Biochemist: The target is a LuxR family transcriptional regulator from Geoalkalibacter.

Target sequence: MKIKVLFADDHAVFHECVKALFSPEENIQVIATASDGRTAVRLARELKPDVIVMDLSMPVLNGIDATRQIIAENSAAKVLALSSHKDRKTILSALKAGARGYVVKDAAIAELLQAIEAVGSGRMYLSSHIIDQVIDSLLVGDEDPAREASPLDRLSAREREILQLLAEGRNAREVAKMLSVSPKTIESHRHNIMQKLGVESSSDLIRLAIREGLTTL

Starting nanobody, numbered sequentially along its chain: QVQLVESGGGMVQPGGSLRLSCAASGFTFSDHSMSWVRRAPGKGPEWVSTINWDGSDTSYADSVKGRFTISRDNAKNTLYLQMNSLKPEDTALYYCATLTFERGKIKLHWGQGTQVTVSS

The predicted pose of the binder on its target:
Amino acid sequence: MKIKVLFADDHAVFHECVKALFSPEENIQVIATASDGRTAVRLARELKPDVIVMDLSMPVLNGIDATRQIIAENSAAKVLALSSHKDRKTILSALKAGARGYVVKDAAIAELLQAIEAVGSGRMYLSSHIIDQVIDSLLVGDEDPAREASPLDRLSAREREILQLLAEGRNAREVAKMLSVSPKTIESHRHNIMQKLGVESSSDLIRLAIREGLTTL
Amino acid sequence: QVQLVESGGGMVQPGGSLRLSCAASGFTFSDHSMSWVRRAPGKGPEWVSTINWDGSDTSYADSVKGRFTISRDNAKNTLYLQMNSLKPEDTALYYCATLTFERGKIKLHWGQGTQVTVSS
Repeated sequence: MKIKVLFADDHAVFHECVKALFSPEENIQVIATASDGRTAVRLARELKPDVIVMDLSMPVLNGIDATRQIIAENSAAKVLALSSHKDRKTILSALKAGARGYVVKDAAIAELLQAIEAVGSGRMYLSSHIIDQVIDSLLVGDEDPAREASPLDRLSAREREILQLLAEGRNAREVAKMLSVSPKTIESHRHNIMQKLGVESSSDLIRLAIREGLTTL
Repeated sequence: QVQLVESGGGMVQPGGSLRLSCAASGFTFSDHSMSWVRRAPGKGPEWVSTINWDGSDTSYADSVKGRFTISRDNAKNTLYLQMNSLKPEDTALYYCATLTFERGKIKLHWGQGTQVTVSS
């Protein structure tokens, strides 16, 4: 029985490389691809893949927030995080969001295949050096939260989603259409977000979102 | 409920050897990577070694590499740590540990530990 994979990454060339690379594999089938986190969440719900390979840096909805939404809807979902980042904060954020594995994009393709098979069989996949960072962090806990805490942790999941869309240049009407709510609701959320973050201008809000890694420009 | 019970600690002279064991229950042992962690007197916890679910990938802290060997027996649900060429700085309480997913959240489990004392 083949492992059904949803592959979510915002690089179209990577989708074609992945399809070609997995074509000869007898036990892995890429059943869909997604170029943004919102599409990834929808396809995960609709297609119920065995493994979701989730790039953490995607437009519309980043991969960490997409993972949170997928796990909130289905706690048995199996997400393998895929990221160019090797820092402890990003790794822990992905795992706390519910990812069952973490692979750095620079890793060999054989490692990605091994990780998909491990996560698909219900195992957690972390390379040896990632495991040591995770265990060290969990043993000590959040020893200095004030110094490293993100102000974005004060936002709800919906507020972070809205903030990302706004920071990527969408106006309130566009965001409202995407989220199936009124523009007035989006303006209410923007006000709440600005109050929670202590910012008074839209430009400061966007700079904060980018600085904190919610999105990139 | 995850249970991890360490044993095999004791007092040994520098240069000596000990073998620690960890009996695991309450989860599917063969689906989990296992780790050893230690806490030396007056210090915080320190990761020592990790072995993946089938034993095909192992890693070690620099301070123990070449002296310690992690292994597992999945038929007996047991994790091992062979400690050779022991030094006084290896004196610590040794715990086995594992990560699980419980209701979509990662959780660290460890046991009560077994004391290793290296002194002349």

Structural biologist: All the structures and binding effects we discuss are computed predictions, not laboratory measurements.

Biochemist: The first step pairs G104H with L108I in the binder's CDR3 loop. G104 grazes target G98, and L108 rests against target L138 and L139. True or false: the pair weakens binding.

Structural biologist: False; predicted binding barely shifts, so we keep the starting design. H104 reaches target I71 and S75, while I108 retains both leucines and adds target I135. Touching more residues doesn't necessarily improve a design.

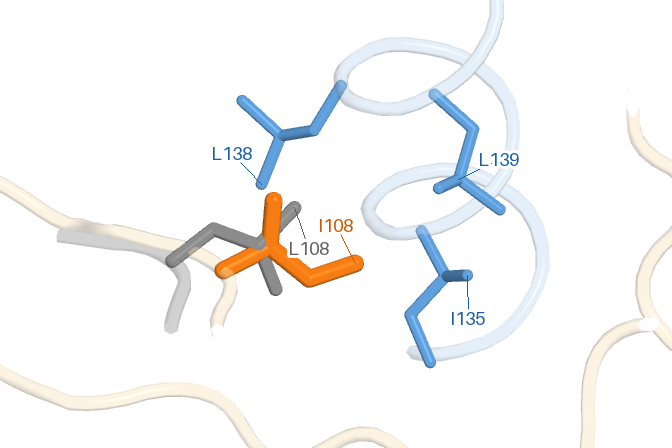
L108I beside target I135, L138 and L139, with the old side chain gray, the new one orange and target residues blue. These views use one predicted model apiece and draw its polar contacts as dashes; the text counts only contacts that most of the models share.

Biochemist: Binder W53, in CDR2, lies against target A118, R123 and Y125. What does W53S do to binding?

Structural biologist: Negative, by prediction. The variant can't be placed reliably, so its contacts are unknown. Serine is probably too small to cover the surface that tryptophan's broad ring spans. W53 stays.

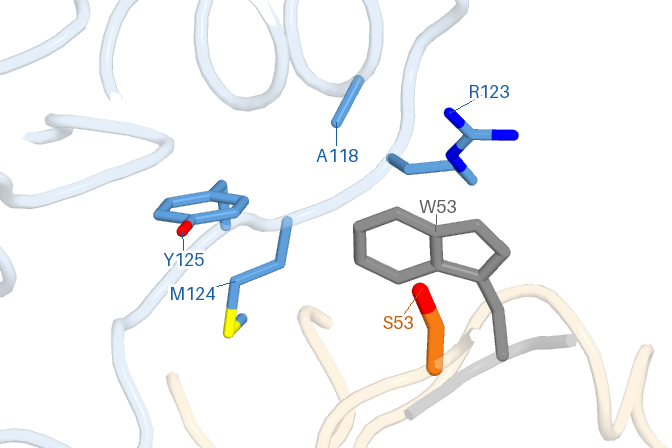
W53S with target A118, R123, M124 and Y125.

Biochemist: Binder S30, in CDR1, only brushes target R123. With S30R, would the binder hold on more firmly?

Structural biologist: No, it is expected to hold about as firmly as before, and the swap is dropped. R30 also just skims R123, perhaps too loosely for the two positive charges to repel much.

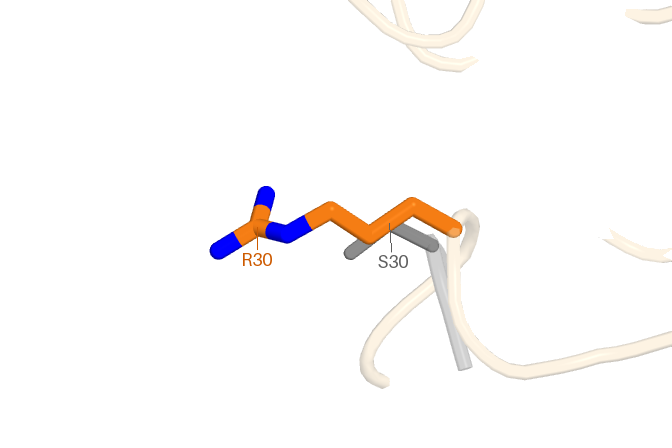
S30R, with no target residue near enough to draw.

Biochemist: Then categorise S30D, which gives that same serine's position near target R123 a negative charge: affinity-enhancing, reducing or neutral?

Structural biologist: Affinity-neutral in the model, so S30 remains. Aspartate makes only glancing contact with R123 and forms no salt bridge. Since neither charge matters, this position probably sits at the rim of the interface.

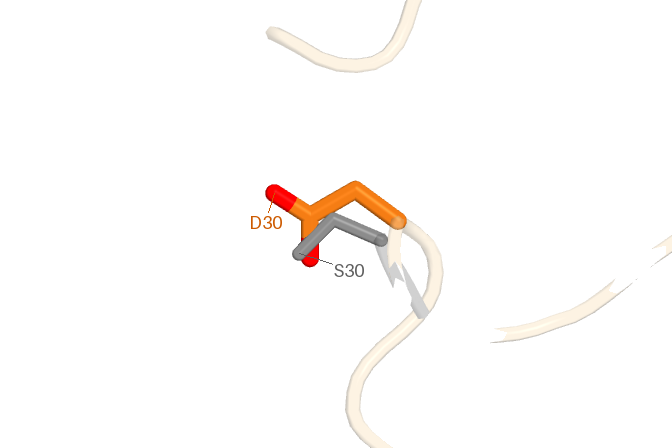
S30D, with no target residue close enough to show.

Biochemist: Also in CDR1, binder D31 forms a salt bridge with target R123, while S35 lightly touches target I131 and I135. Is D31Q with S35T predicted to strengthen or weaken binding?

Structural biologist: To weaken it, so neither is kept. There is no dependable structure to inspect. Glutamine lacks the charge for a salt bridge, and threonine adds a methyl group that could crowd its neighbours, but this step can't separate the two.

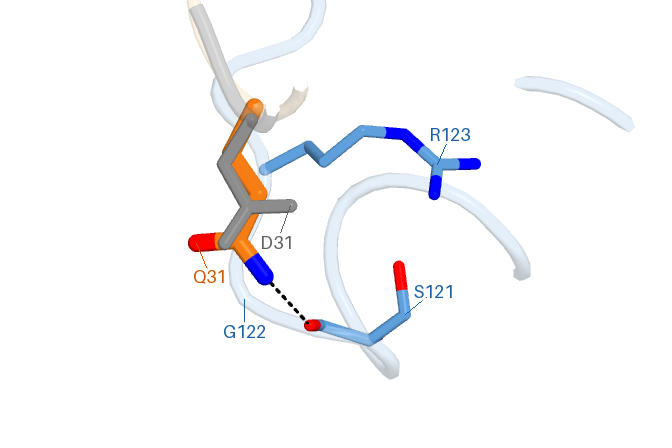
D31Q with target S121, G122 and R123.

Biochemist: I'm thinking about S59N in CDR2, where the binder's serine sits against target S128. Worth it?

Structural biologist: Not for binding; no change is expected, and S59 stays. Asparagine keeps the contact and adds a hydrogen bond to the backbone of S128. That bond may only repay the cost of taking both partners away from water.

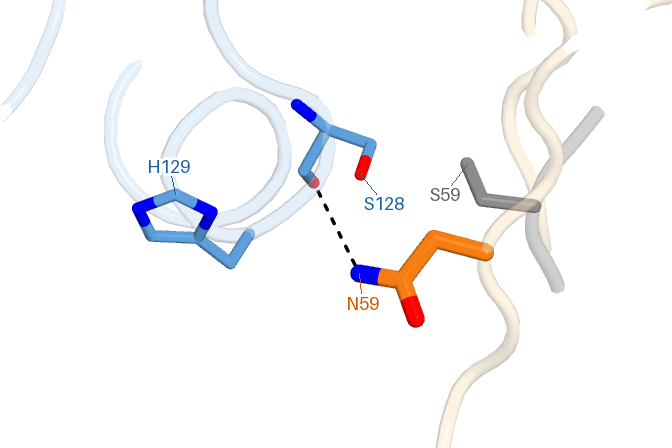
S59N beside target S128 and H129.

Biochemist: Next come D31N, at the salt bridge to target R123, and D57Y, at a CDR2 aspartate that grazes target S128. True or false: together they weaken binding.

Structural biologist: True, predicted binding becomes far weaker, and both are discarded. No trustworthy pose emerges. Asparagine resembles aspartate without its charge, so losing the salt bridge is a plausible cause, though the bulky tyrosine could also be responsible.

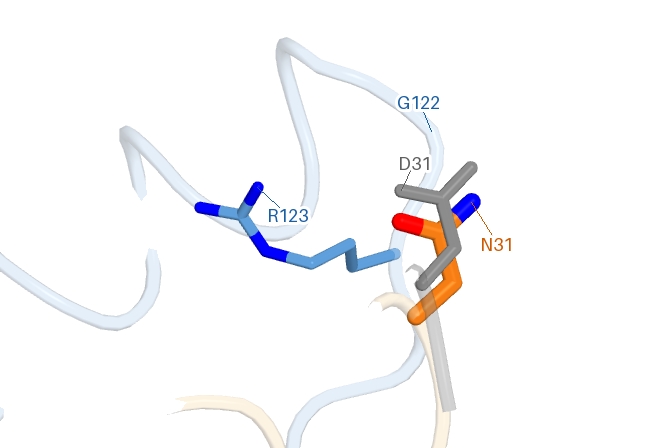
D31N with target G122 and R123.

Biochemist: Back to binder G104 and its faint contact with target G98. What's the effect of G104S?

Structural biologist: Neutral, as computed, so glycine stays. Serine merely brushes target I71, S75 and K96. Histidine was tolerated in the earlier pair too, which suggests that little depends on this side chain.

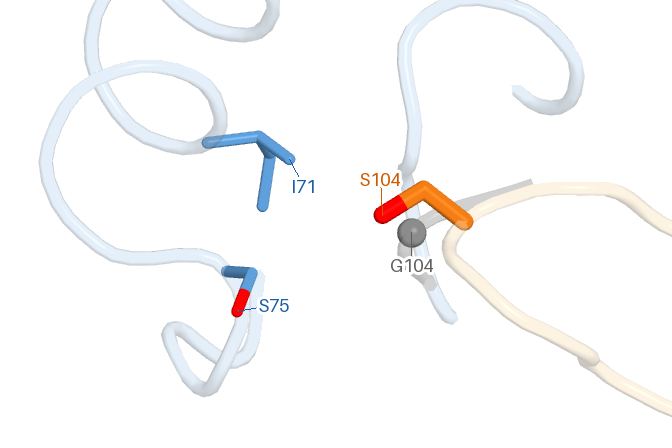
G104S near target I71 and S75.

Biochemist: Binder S33 in CDR1 hardly reaches target I131, while T50 in CDR2 presses against it. With S33M and T50M, would the grip be firmer?

Structural biologist: No, the modelled grip is about the same, and the starting design is still the best design so far. M33 meets target L126 and I131, and M50 meets target S128 and I131. Immobilising two flexible methionines might offset the added contact, or one swap might mask the other.

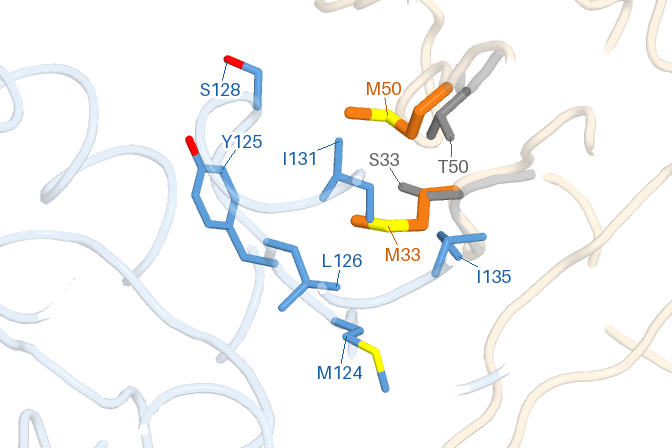
T50M and S33M with target M124, Y125, L126, S128, I131 and I135.

Biochemist: How would you categorise S35D, at the binder serine that just reaches target I131 and I135?

Structural biologist: As affinity-reducing, according to the prediction, so it is set aside. Its contacts can't be assigned with confidence, but a charged group would probably be poorly solvated beside two hydrophobic isoleucines.

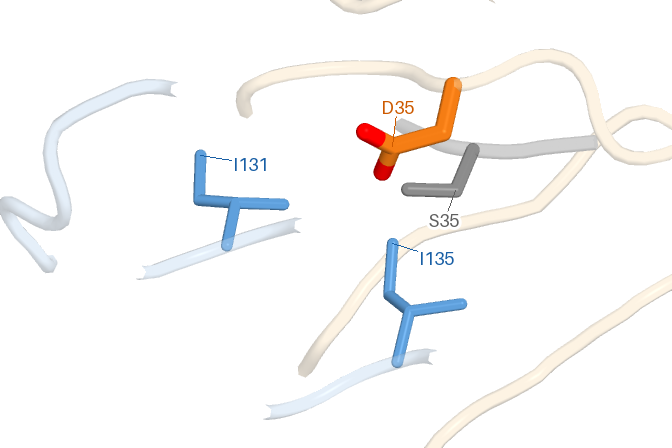
S35D beside target I131 and I135.

Biochemist: And S35T alone, beside those same isoleucines? Does it strengthen or weaken binding?

Structural biologist: It is predicted to weaken it, again without a reliable pose, so S35 stays. Even this conservative swap hurts, suggesting tight space or a particular need for serine. It could also account for the loss when paired with D31Q, so that step doesn't prove the salt bridge matters.

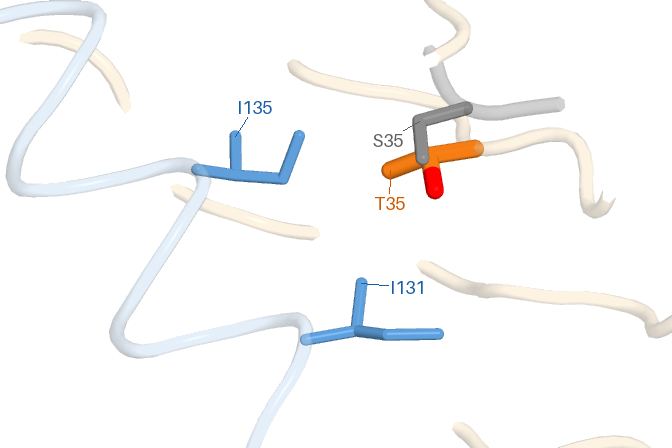
S35T beside target I131 and I135.

Biochemist: Binder L99, in CDR3, leans on target M124. Is L99W worth making?

Structural biologist: Probably not; binding is predicted to fall sharply, and we keep leucine. The model gives no convincing arrangement for the complex. My inference is that tryptophan's rigid double ring won't fit where leucine does, however well it might suit a hydrophobic surface.

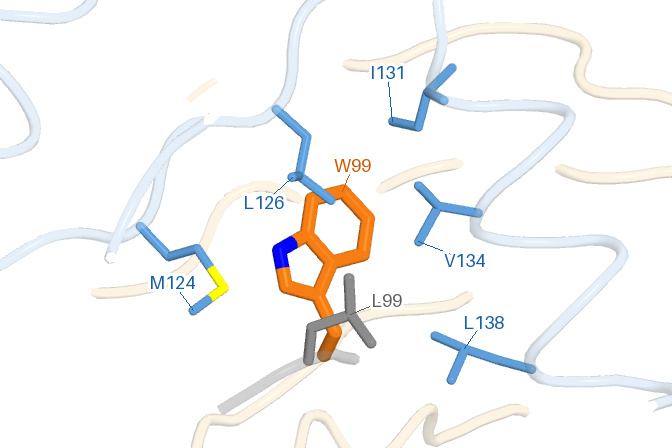
L99W with target M124, L126, I131, V134 and L138.

Biochemist: Further along CDR3, T100 skims target M124, and F101 lies against target G98, R100 and M124. True or false: T100S with F101Q makes a weaker binder.

Structural biologist: False, it is predicted to bind more strongly, and this becomes the best design so far. Q101 keeps the M124 contact and hydrogen-bonds to the backbones of target L95 and A99. S100 still only skims M124, and binder I106 loses its packing against that residue. Glutamine's amide may satisfy backbone groups that a phenyl ring cannot, although neither swap is tested alone here.

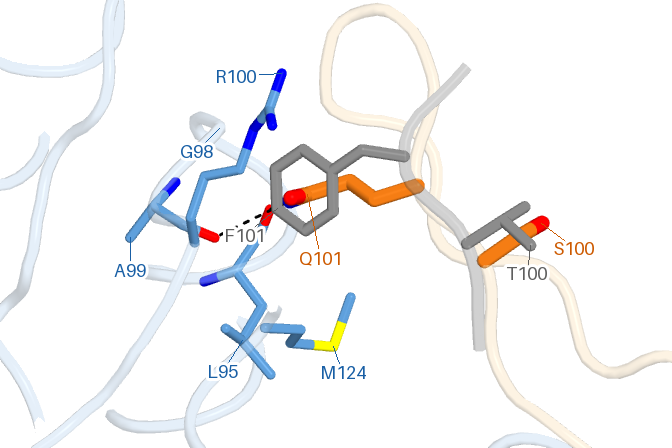
F101Q and T100S with target L95, G98, A99, R100 and M124.

Biochemist: Carrying both forward, we return to binder T50, which rests on target I131. What's the effect of T50I?

Structural biologist: Negative, in the prediction, so it isn't adopted. Isoleucine touches target S128 as well as I131, and those contacts don't explain the loss. Making this position more hydrophobic is apparently not enough.

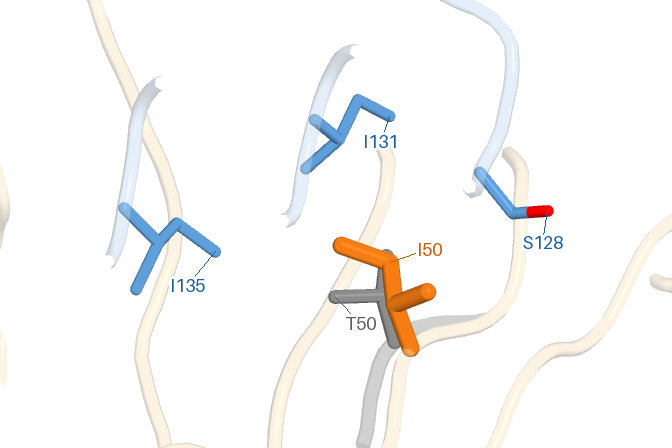
T50I with target S128, I131 and I135.

Biochemist: Had that threonine against target I131 become phenylalanine instead, T50F, would the binder hold more firmly?

Structural biologist: Yes, more firmly by prediction, and T50F joins the best design so far. F50 contacts target S128 and I131, while binder framework residue W47 gains a backbone hydrogen bond to target D136. Isoleucine and methionine reached the same two residues without a gain, so shape may be what counts: a flat ring could seat this part of the interface better.

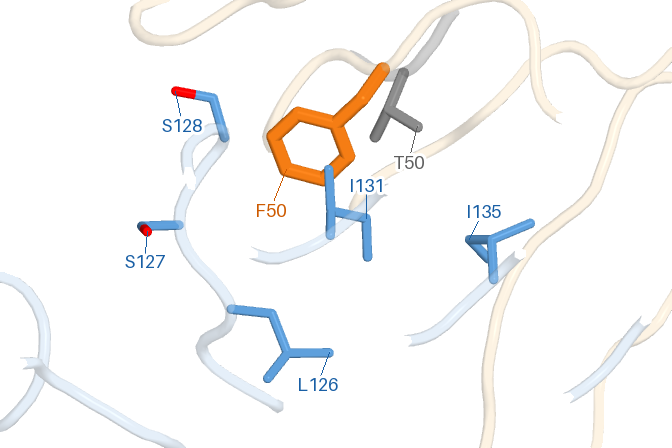
T50F with target L126, S127, S128, I131 and I135.

Biochemist: In that design, neither binder S33 nor S100 has a lasting contact with the target. Categorise S33Y together with S100T.

Structural biologist: Affinity-reducing, as modelled, so both serines stay. Y33 lies along target M124, Y125 and L126 and hydrogen-bonds to the backbones of M124 and L126, while T100 has no steady partner. Elsewhere, binder W47 loses its contact with target I131 and its bond to D136, and binder L99 loses target I135. The tyrosine may win its contacts by displacing others, though S100T could contribute.

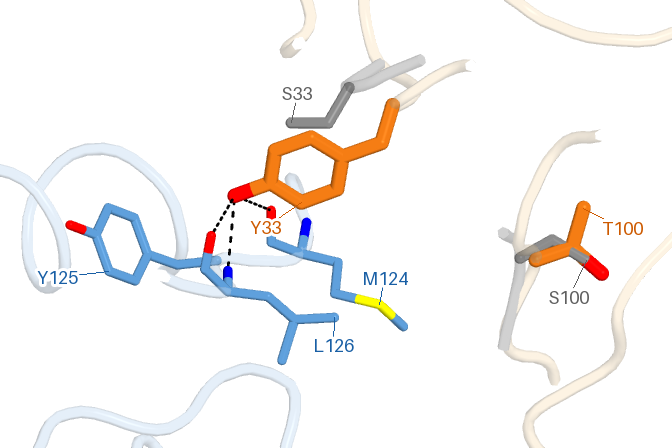
S33Y and S100T with target M124, Y125 and L126.

Biochemist: Binder S59 now both touches target S128 and hydrogen-bonds to its backbone. Is S59G predicted to strengthen or weaken binding?

Structural biologist: To strengthen it, so the swap is kept. Glycine hardly touches S128, so its own contacts don't explain the gain. In the resulting model, binder D57 hydrogen-bonds to both the side chain and backbone of S128. Glycine might give CDR2 room or flexibility to settle there, which serine and asparagine wouldn't offer.

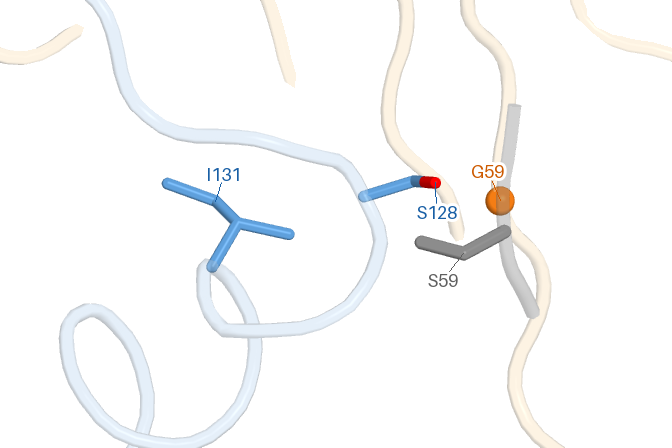
S59G with target S128 and I131.

Biochemist: Which design comes out best overall?

Structural biologist: The one carrying T50F, S59G, T100S and F101Q. Its predicted binding is far better than the starting design's, with moderate confidence in the modelled interface.

Its sequence is: QVQLVESGGGMVQPGGSLRLSCAASGFTFSDHSMSWVRRAPGKGPEWVSFINWDGSDTGYADSVKGRFTISRDNAKNTLYLQMNSLKPEDTALYYCATLSQERGKIKLHWGQGTQVTVSS

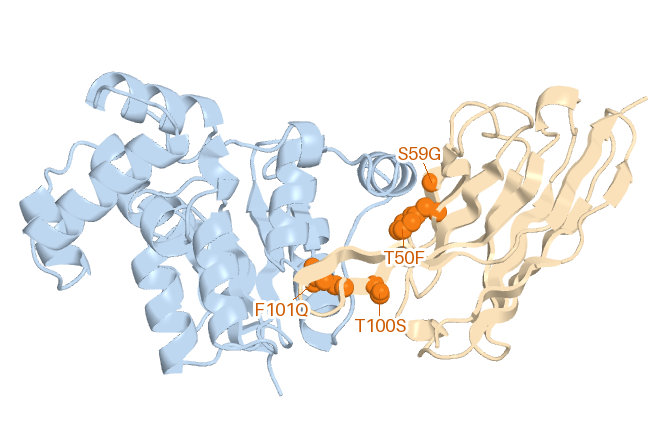
The whole final complex, with the target pale blue, the binder pale orange and side chains that differ from the start as orange spheres.

Biochemist: So what does this target want from a binder?

Structural biologist: The predictions favor hydrophobic cover for the target helix bearing I131, I135, L138 and L139. The binder supplies it through framework residues V37, P45, W47 and W110, along with L99, I106 and L108 in CDR3 and an aromatic ring at position 50. Binder W53 covers target A118, R123 and Y125, and D31 pairs with R123, though the value of that charge is never isolated.

They also favor glutamine at binder position 101, bonding to the target backbone and accompanied by serine at 100, and glycine at 59, near where D57 engages target S128. Binder positions 30 and 104 look tolerant.

They argue against shrinking W53 to serine, enlarging L99 to tryptophan, placing isoleucine at 50, or replacing S35 with aspartate or threonine. Tyrosine at 33 or 57 and an uncharged residue at 31 are suspect too, on the evidence of paired swaps. Above all, the predictions favor side chains that fit without disturbing their neighbours over ones that simply touch more of the target.